# Antibody Fv variants against the STAS domain of osmosensory protein A

The target is the STAS domain of osmosensory protein A from Mycobacterium tuberculosis. The site spans helices and adjoining loops, with a hydrophobic patch bordered by acidic and basic side chains.

Target sequence: AQIRAYLHHLATVVTIRGEIDAANVEQISEHVRRFSLGTNPMVLDLSELSHFSGAGISLLCILDEDCRAAGVQWALVASPAVVEQLGGRCDQGEHESMFPMARSVHKALHDL

Starting Fv: VH: EVTLKESGPALVKPTQTLTLTCTFSGFSLSTPGMIVGWIRQPPGKALEWLANINWNDNKSYNPSLKNRLTISKDTSKNQVVLTMTNMDPVDTATYYCARVQPFSIDVWGQGTMVTVSS VL: DIQMTQSPSSLSASVGDRVTITCLASEDIDLLLAWYQQKPGKAPKLLIYAAFALQSGVPSRFSGSGSGTDYTLTISSLQPEDFATYYCQQKKRGIMTFGGGTKVEIK

A model of the two together, with the target as the first chain:
Amino acid sequence: AQIRAYLHHLATVVTIRGEIDAANVEQISEHVRRFSLGTNPMVLDLSELSHFSGAGISLLCILDEDCRAAGVQWALVASPAVVEQLGGRCDQGEHESMFPMARSVHKALHDL
Amino acid sequence: EVTLKESGPALVKPTQTLTLTCTFSGFSLSTPGMIVGWIRQPPGKALEWLANINWNDNKSYNPSLKNRLTISKDTSKNQVVLTMTNMDPVDTATYYCARVQPFSIDVWGQGTMVTVSS
Amino acid sequence: DIQMTQSPSSLSASVGDRVTITCLASEDIDLLLAWYQQKPGKAPKLLIYAAFALQSGVPSRFSGSGSGTDYTLTISSLQPEDFATYYCQQKKRGIMTFGGGTKVEIK
Repeated sequence: AQIRAYLHHLATVVTIRGEIDAANVEQISEHVRRFSLGTNPMVLDLSELSHFSGAGISLLCILDEDCRAAGVQWALVASPAVVEQLGGRCDQGEHESMFPMARSVHKALHDL
Repeated sequence: EVTLKESGPALVKPTQTLTLTCTFSGFSLSTPGMIVGWIRQPPGKALEWLANINWNDNKSYNPSLKNRLTISKDTSKNQVVLTMTNMDPVDTATYYCARVQPFSIDVWGQGTMVTVSS
Repeated sequence: DIQMTQSPSSLSASVGDRVTITCLASEDIDLLLAWYQQKPGKAPKLLIYAAFALQSGVPSRFSGSGSGTDYTLTISSLQPEDFATYYCQQKKRGIMTFGGGTKVEIK
């Protein structure tokens, strides 16, 4: 997986490309958590992933807890693969409220 | 500080309906993503999940008990209520309310012991 | 429903021992597993979520590992205060299930 981060309009945008699965999610989580140590709002952009296994949901849980503990707002920009994995683990409609989701990075930045 | 406290009767007769109230503080069910749930534990036995209710009034129930359970909330009072019908001595347990995260339970109440006997 | 099989059901160990508790799920739960500690007469306490993430305030001697259906809680050096029962838990499609518990007794 390729992880890139940049600051845009006082929010930290973290973009992940490639694959997230059980073999790499712990390492990916370690890298992403470093960006949640600040006070800026965060956007986690997963829109360009080629693969996201259900194990990748653990990254979302960890980031959500870190942001909640720090009082930092965040938003998830999900690909269809991420939405499919969340839907397979949740009751109908539950995934829409489980994590703060946005349709795009632009929408996430506007709403933060 | 997040706290949850269970209240209700300590003794219930078989066939009666149990009503438990969870009063919590330090968070609100008006906040998107918030979930409160109920878990029970018979003496000396394992934990058993009963029901969850979220901020958006979506509800989920343990399938083996679904016909006996009703969960509801009063967001303005920071309360969640569980009703369980047709109580039986096998339902004797400590009942916990808890704050539920998407895939874990991060804060538990102290629990209330409910005995079901004649 | 996903069944969670926990082993052993009980164990005795000495202070300083490395303790390992396992949890087997009846199907892949994708690291979405939590571990709880429960002391007699008390409510459970969250130790680990997402299979490997340590809850705030939990000592670093606790760790979680595993993937797929097989998960492990490890206590690297058992302390007297670790005498408790431990439970694993998963949630899928809104339904939560717990393991049967592992009672850890100090010799």

All structures and binding outcomes here come from computation, not measurement. Numbering runs sequentially along each chain, and residues without a heavy-chain or light-chain label belong to the target. Each trial modifies the best design so far, called the template, and is compared with it.

## Trial 1. Light-chain 50 and 52

Light-chain alanine 50 to threonine is paired with phenylalanine 52 to lysine. Both original CDR-L2 residues rest on Ile62, the alanine also touching Ser58 and the phenylalanine Glu26. The pair is expected to reduce affinity and is dropped. Threonine meets Ser58 and Cys61, and lysine forms a salt bridge with Glu26, but both leave Ile62, suggesting that the charge pair cannot repay the lost hydrophobic contact.

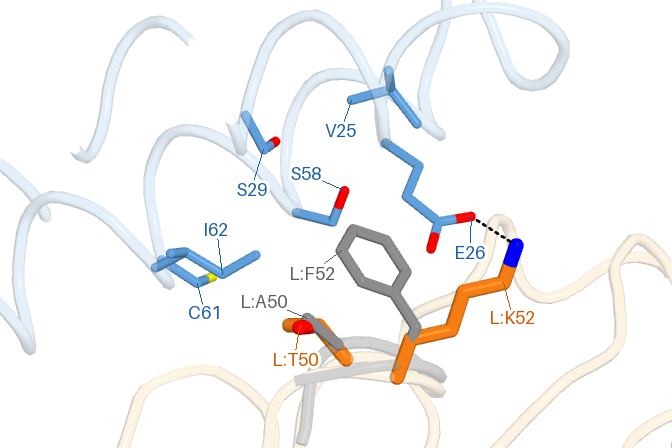
Light-chain alanine 50 to threonine and phenylalanine 52 to lysine near Glu26, Ser58 and Ile62, with old side chains gray, new ones orange and target residues blue. Each close-up shows one of several predicted models, with close polar atoms joined by dashes; the description keeps to bonds found in a majority of the models.

## Trial 2. Heavy-chain 103, light-chain 92

Heavy-chain phenylalanine 103 to tryptophan enlarges a CDR-H3 ring lying against Ile57, Cys61, Arg89 and Met98. Light-chain lysine 92 to tyrosine removes a positive charge beside Arg89. Together they are predicted to be harmful, so the template stands. Tryptophan trades Arg89 for Cys90, tyrosine only grazes the target, and heavy-chain Gln101 loses its hydrogen bond to Arg68. The larger ring may fit the patch less well.

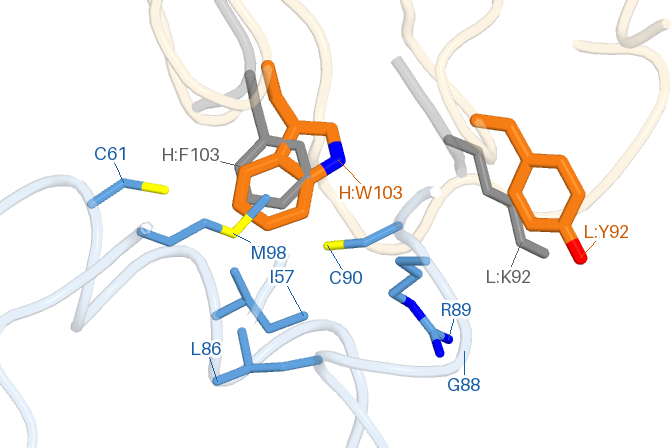
Heavy-chain phenylalanine 103 to tryptophan and light-chain lysine 92 to tyrosine, with Ile57, Cys61, Arg89 and Met98.

## Trial 3. Heavy-chain 103, light-chain 29

Heavy-chain phenylalanine 103 to tyrosine adds a hydroxyl at the same patch, while light-chain isoleucine 29 to aspartate alters a residue with no stable target contact. Affinity is expected to fall sharply, and neither is kept. No reliable complex emerges, so contacts cannot explain this. Burying a hydroxyl, or placing charge within CDR-L1, could be costly.

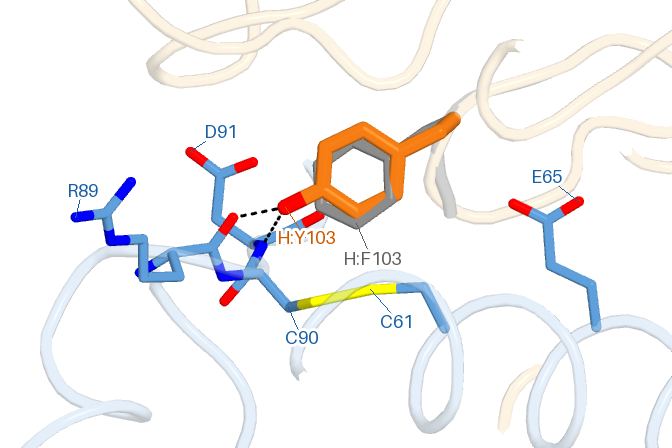
Heavy-chain phenylalanine 103 to tyrosine near Cys61, Glu65 and Arg89, with the old binder overlaid on the new pose.

## Trial 4. Light-chain 49 and 52

The replacements are light-chain tyrosine 49 to lysine and phenylalanine 52 to aspartate. The framework tyrosine covers Ile62 and Glu65, and the phenylalanine Glu26 and Ile62. Predicted to be very harmful, both are discarded. The binding geometry becomes uncertain, perhaps because Ile62 loses its aromatic cover and an acid would face Glu26.

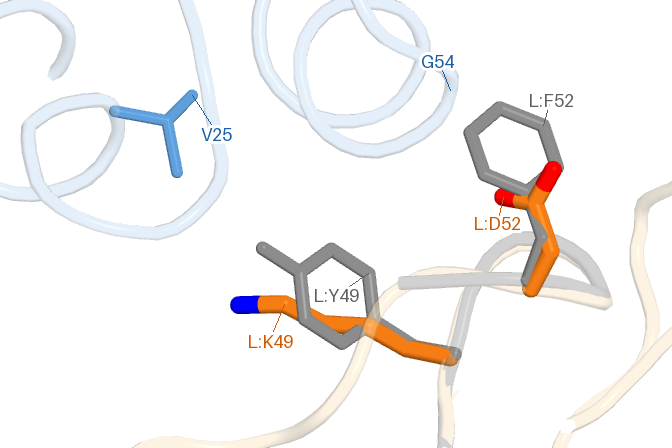
Light-chain tyrosine 49 to lysine and phenylalanine 52 to aspartate near Val25 and Gly54, with the old binder overlaid on the new pose.

## Trial 5. Heavy-chain 33 and 35

In CDR-H1, heavy-chain glycine 33 to tyrosine accompanies isoleucine 35 to asparagine. The originals only brush Ser97 and Glu94, respectively. This variant is expected to enhance affinity and becomes the template. Tyrosine lies along Ser97, Met98, Phe99 and Pro100, whereas asparagine makes no lasting contact. Covering this largely nonpolar stretch probably helps, though an indirect contribution from asparagine remains possible.

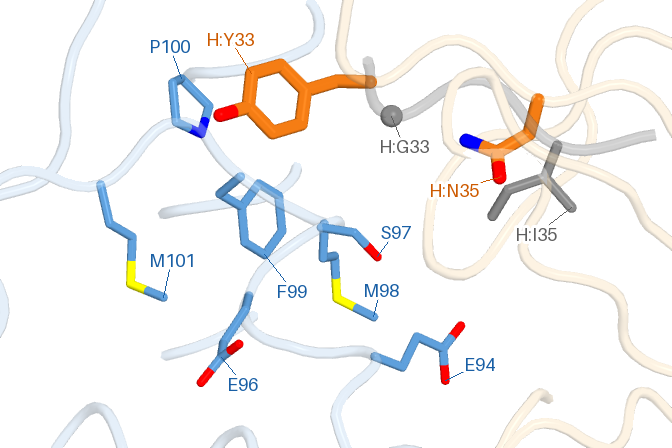
Heavy-chain glycine 33 to tyrosine and isoleucine 35 to asparagine, with Glu94 and Ser97 through Pro100.

## Trial 6. Light-chain 52 and 93

Light-chain phenylalanine 52 to valine shortens a residue now touching Val25, Glu26, Ser58 and Ile62. Light-chain arginine 93 to tryptophan changes one whose backbone hydrogen-bonds to that of Arg89. The prediction is reduced affinity, and the template is retained. Tryptophan leans on Gly88 and Arg89 without that bond, and valine seems too short to reach the helices. Either loss could matter.

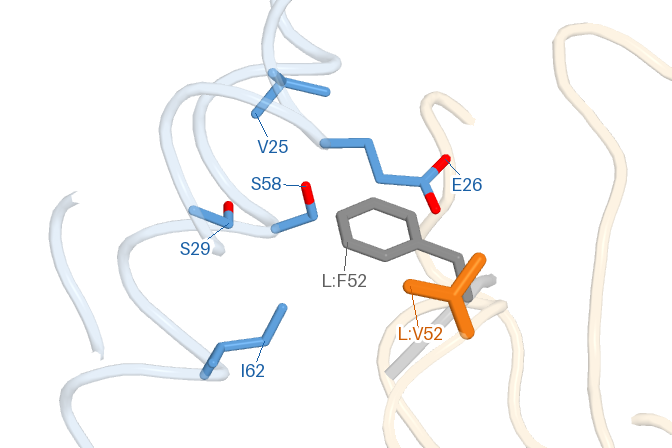
Light-chain phenylalanine 52 to valine, with Val25, Glu26, Ser58 and Ile62.

## Trial 7. Heavy-chain 103, light-chain 52

Heavy-chain phenylalanine 103 to valine removes the ring on Ile57, Cys61 and Met98. Light-chain phenylalanine 52 to histidine alters the one on Val25, Glu26, Ser58 and Ile62. The combination is expected to reduce affinity greatly and is rejected. Valine retains only Cys61, and histidine only Glu26. New heavy-chain contacts with Gln92 and Arg68 apparently cannot offset the lost hydrophobic packing.

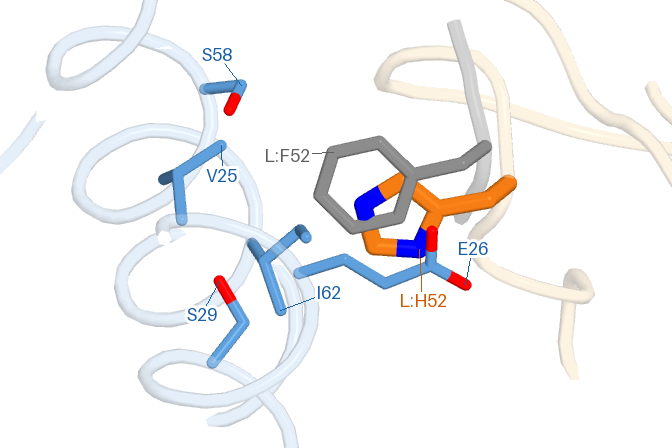
Light-chain phenylalanine 52 to histidine, with Val25, Glu26 and Ile62.

## Trial 8. Heavy-chain 101, light-chain 92

Heavy-chain glutamine 101 to leucine comes with light-chain lysine 92 to histidine. The glutamine hydrogen-bonds to Arg68, and the lysine lies against the similarly charged Arg89. The pair is predicted to be helpful and is carried forward. Leucine rests on Arg68, while histidine touches and hydrogen-bonds to Arg89, which also gains contacts with light-chain Asp28 and Asp30. Relief of repulsion is plausible, but the two replacements cannot be credited separately.

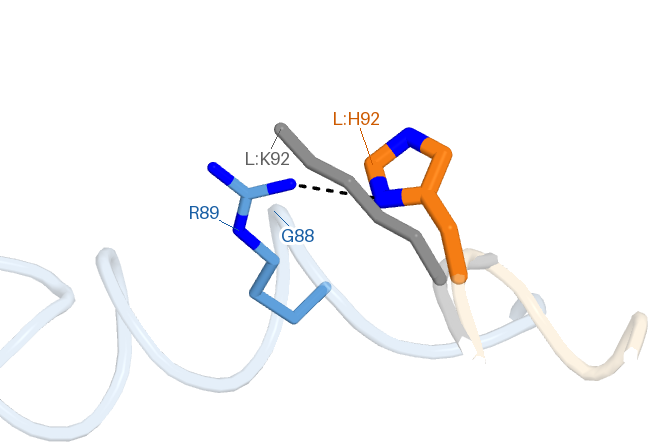
Light-chain lysine 92 to histidine, with Gly88 and Arg89.

## Trial 9. Light-chain 49 and 52

Light-chain tyrosine 49 to arginine joins phenylalanine 52 to histidine. Both rings touch Ile62, the tyrosine also meeting Glu65 and the phenylalanine Val25, Glu26 and Ser29. Predicted affinity is probably reduced, so the template stays. Arginine keeps Glu65 and pairs with Asp66 but approaches the positive Arg33, and histidine holds only Glu26. Uncovering Ile62 may again carry a cost.

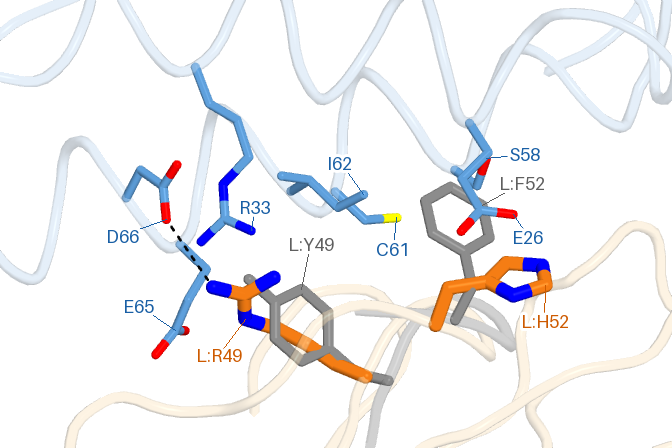
Light-chain tyrosine 49 to arginine and phenylalanine 52 to histidine, with Glu26, Arg33, Ile62 and Asp66.

## Trial 10. Heavy-chain 101, light-chain 94

Heavy-chain leucine 101 to threonine changes the residue resting on Arg68. Light-chain glycine 94 to histidine adds a side chain where CDR-L3 skims Arg89, Asp91 and Glu94. Lower affinity is expected, and neither is adopted. Histidine hydrogen-bonds to Asp91, but threonine scarcely reaches Glu65 and Arg68. Lost packing, or the loss of glycine's backbone freedom, may outweigh the new bond.

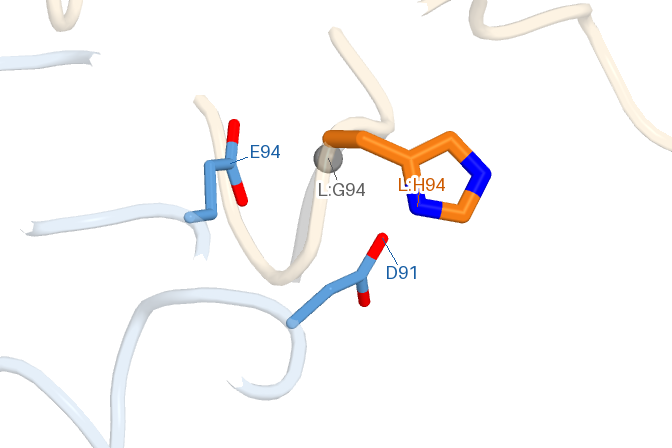
Light-chain glycine 94 to histidine, with Asp91 and Glu94.

## Trial 11. Light-chain 91 and 92

This trial combines light-chain lysine 91 to tyrosine with histidine 92 to glutamine. The lysine forms a salt bridge with Glu94, and the histidine a hydrogen bond with Arg89. The change is predicted to be harmful and is set aside. Tyrosine makes only glancing contact, and glutamine touches Arg89 without bonding. The missing polar interactions are a likely cause, despite a new bond from heavy-chain Asn54 to Glu94.

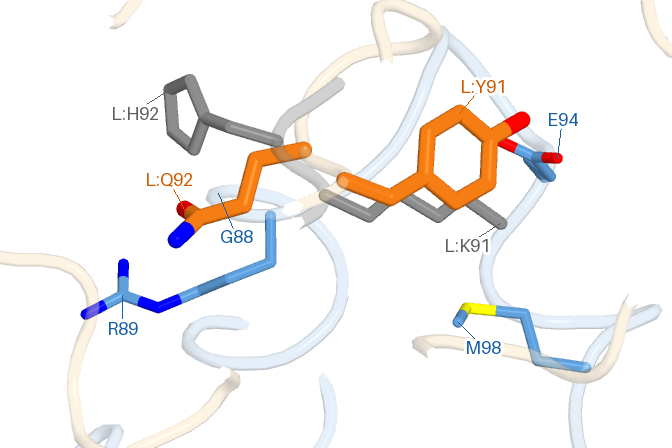
Light-chain lysine 91 to tyrosine and histidine 92 to glutamine, with Arg89 and Glu94.

## Trial 12. Light-chain 55 and 96

Light-chain glutamine 55 to arginine is tested with methionine 96 to tryptophan. The glutamine just reaches Glu65, and the methionine has no persistent target contact. The pair is predicted to be harmless but of no clear benefit, leaving the template unchanged. Arginine forms a salt bridge with Glu65, while tryptophan stays off the target. The bridge may be worth little, or the bulkier tryptophan may cancel it.

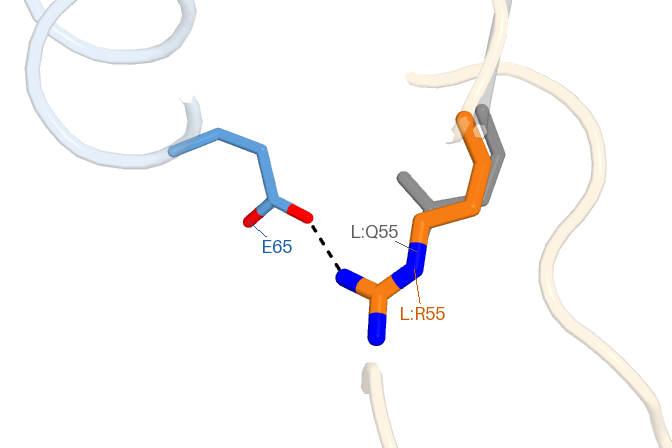
Light-chain glutamine 55 to arginine, with Glu65.

## Trial 13. Light-chain 30 and 93

Light-chain aspartate 30 to serine alters a residue that touches Gly54 and forms a salt bridge with Arg89. Light-chain arginine 93 to phenylalanine alters one that bonds to the backbones of Gly88 and Arg89 and contacts Cys90. They are expected to reduce affinity and are not kept. Serine offers Arg89 a hydrogen bond in place of the bridge. Phenylalanine spans Gly88 to Cys90, keeping the Arg89 bond but not the Gly88 one. Other contacts with Arg89 also disappear, suggesting a looser hold there.

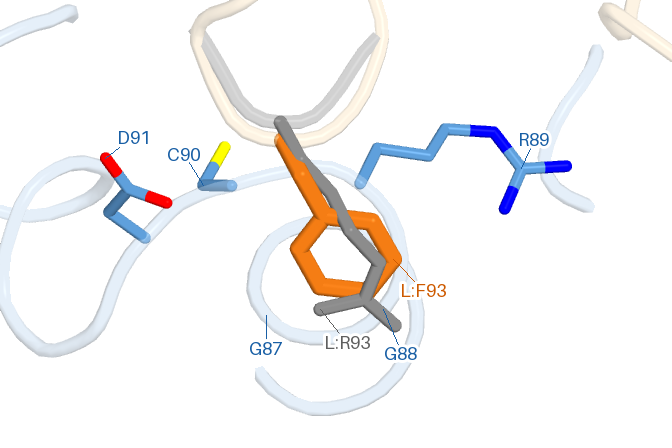
Light-chain arginine 93 to phenylalanine, with Gly88, Arg89 and Cys90.

## Trial 14. Light-chain 93 and 94

Light-chain arginine 93 to glycine is coupled with glycine 94 to histidine. The arginine engages Gly88 through Cys90, and the original glycine lightly touches Arg89, Asp91 and Glu94. A large drop in affinity is predicted, so the template remains. The backbone bond to Arg89 survives and histidine again bonds to Asp91, but the arginine's other contacts vanish. Moving the glycine may also disturb the preferred shape of CDR-L3.

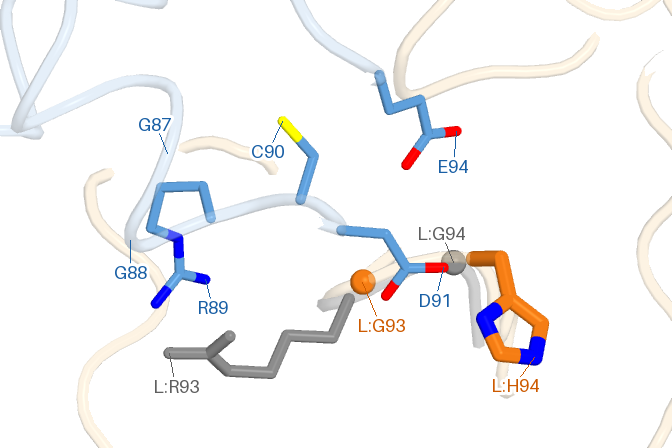
Light-chain arginine 93 to glycine and glycine 94 to histidine, with Gly87 through Asp91.

## Trial 15. Heavy-chain 34, light-chain 55

Heavy-chain methionine 34 to glutamate accompanies light-chain glutamine 55 to arginine. The originals make marginal contact with Arg68 and Glu65, respectively. Expected to enhance affinity slightly, both enter the template. Each forms a salt bridge, glutamate with Arg68 and arginine with Glu65, so matching charges probably helps. Trial 12 hints that the glutamate matters more, but does not isolate it.

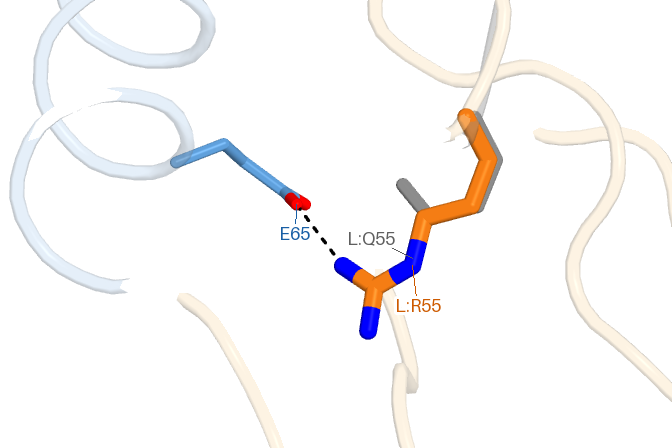
Light-chain glutamine 55 to arginine beside Glu65.

## Trial 16. Heavy-chain 103, light-chain 32

Heavy-chain phenylalanine 103 to tryptophan is combined with light-chain leucine 32 to aspartate. Both originals contact Ile57 and Arg89, and the phenylalanine also Cys61 and Met98. The variant is predicted to be very harmful and is dropped. It has no dependable placement from which to read contacts, though extra bulk and a charge beside Ile57 could disrupt the hydrophobic patch.

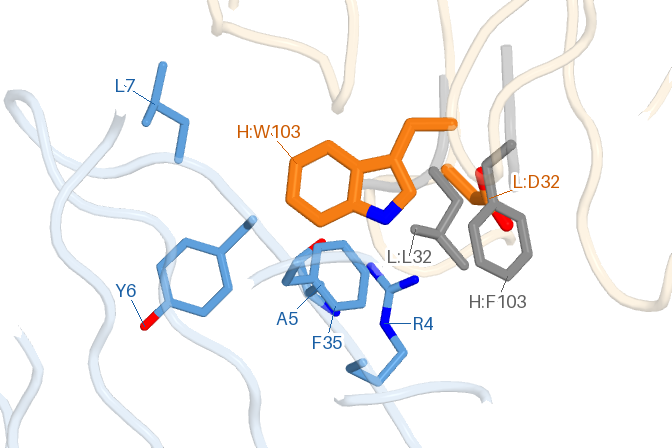
Heavy-chain phenylalanine 103 to tryptophan and light-chain leucine 32 to aspartate near Arg4, Tyr6 and Phe35, with the old binder overlaid on the new pose.

## The best design and what the predictions favor

The trial 15 variant ranks best, with a confidently modelled interface and predicted affinity far above the start. It carries heavy-chain Tyr33, Glu34, Asn35 and Leu101, and light-chain Arg55 and His92.

Final Fv: VH: EVTLKESGPALVKPTQTLTLTCTFSGFSLSTPYENVGWIRQPPGKALEWLANINWNDNKSYNPSLKNRLTISKDTSKNQVVLTMTNMDPVDTATYYCARVLPFSIDVWGQGTMVTVSS VL: DIQMTQSPSSLSASVGDRVTITCLASEDIDLLLAWYQQKPGKAPKLLIYAAFALRSGVPSRFSGSGSGTDYTLTISSLQPEDFATYYCQQKHRGIMTFGGGTKVEIK

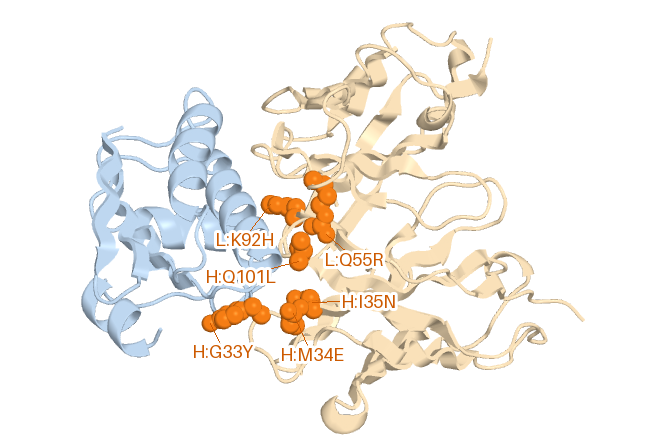
The final complex, with the target pale blue, the binder pale orange and side chains that differ from the start as orange spheres.

Because replacements come in pairs, preferences at single positions are inferences. The predictions favor hydrophobic cover at the center: heavy-chain Phe103 on Ile57, Cys61 and Met98, light-chain Leu32 on Ile57, and light-chain Tyr49 and Phe52 over Ile62. Heavy-chain Tyr33 extends it along Ser97 to Pro100, and heavy-chain Leu101 lies against Glu65 and Arg68.

Around this center they favor complementary polar partners. Light-chain Asp30, His92 and Arg93 surround Arg89, light-chain Lys91 meets Glu94, and, for a small predicted gain, heavy-chain Glu34 and light-chain Arg55 pair with Arg68 and Glu65. They disfavor resizing heavy-chain Phe103, trading the rings over Ile62 for smaller or charged side chains, loosening the network around Arg89, and placing histidine at light-chain 94. New salt bridges appear useful only where the hydrophobic packing is preserved.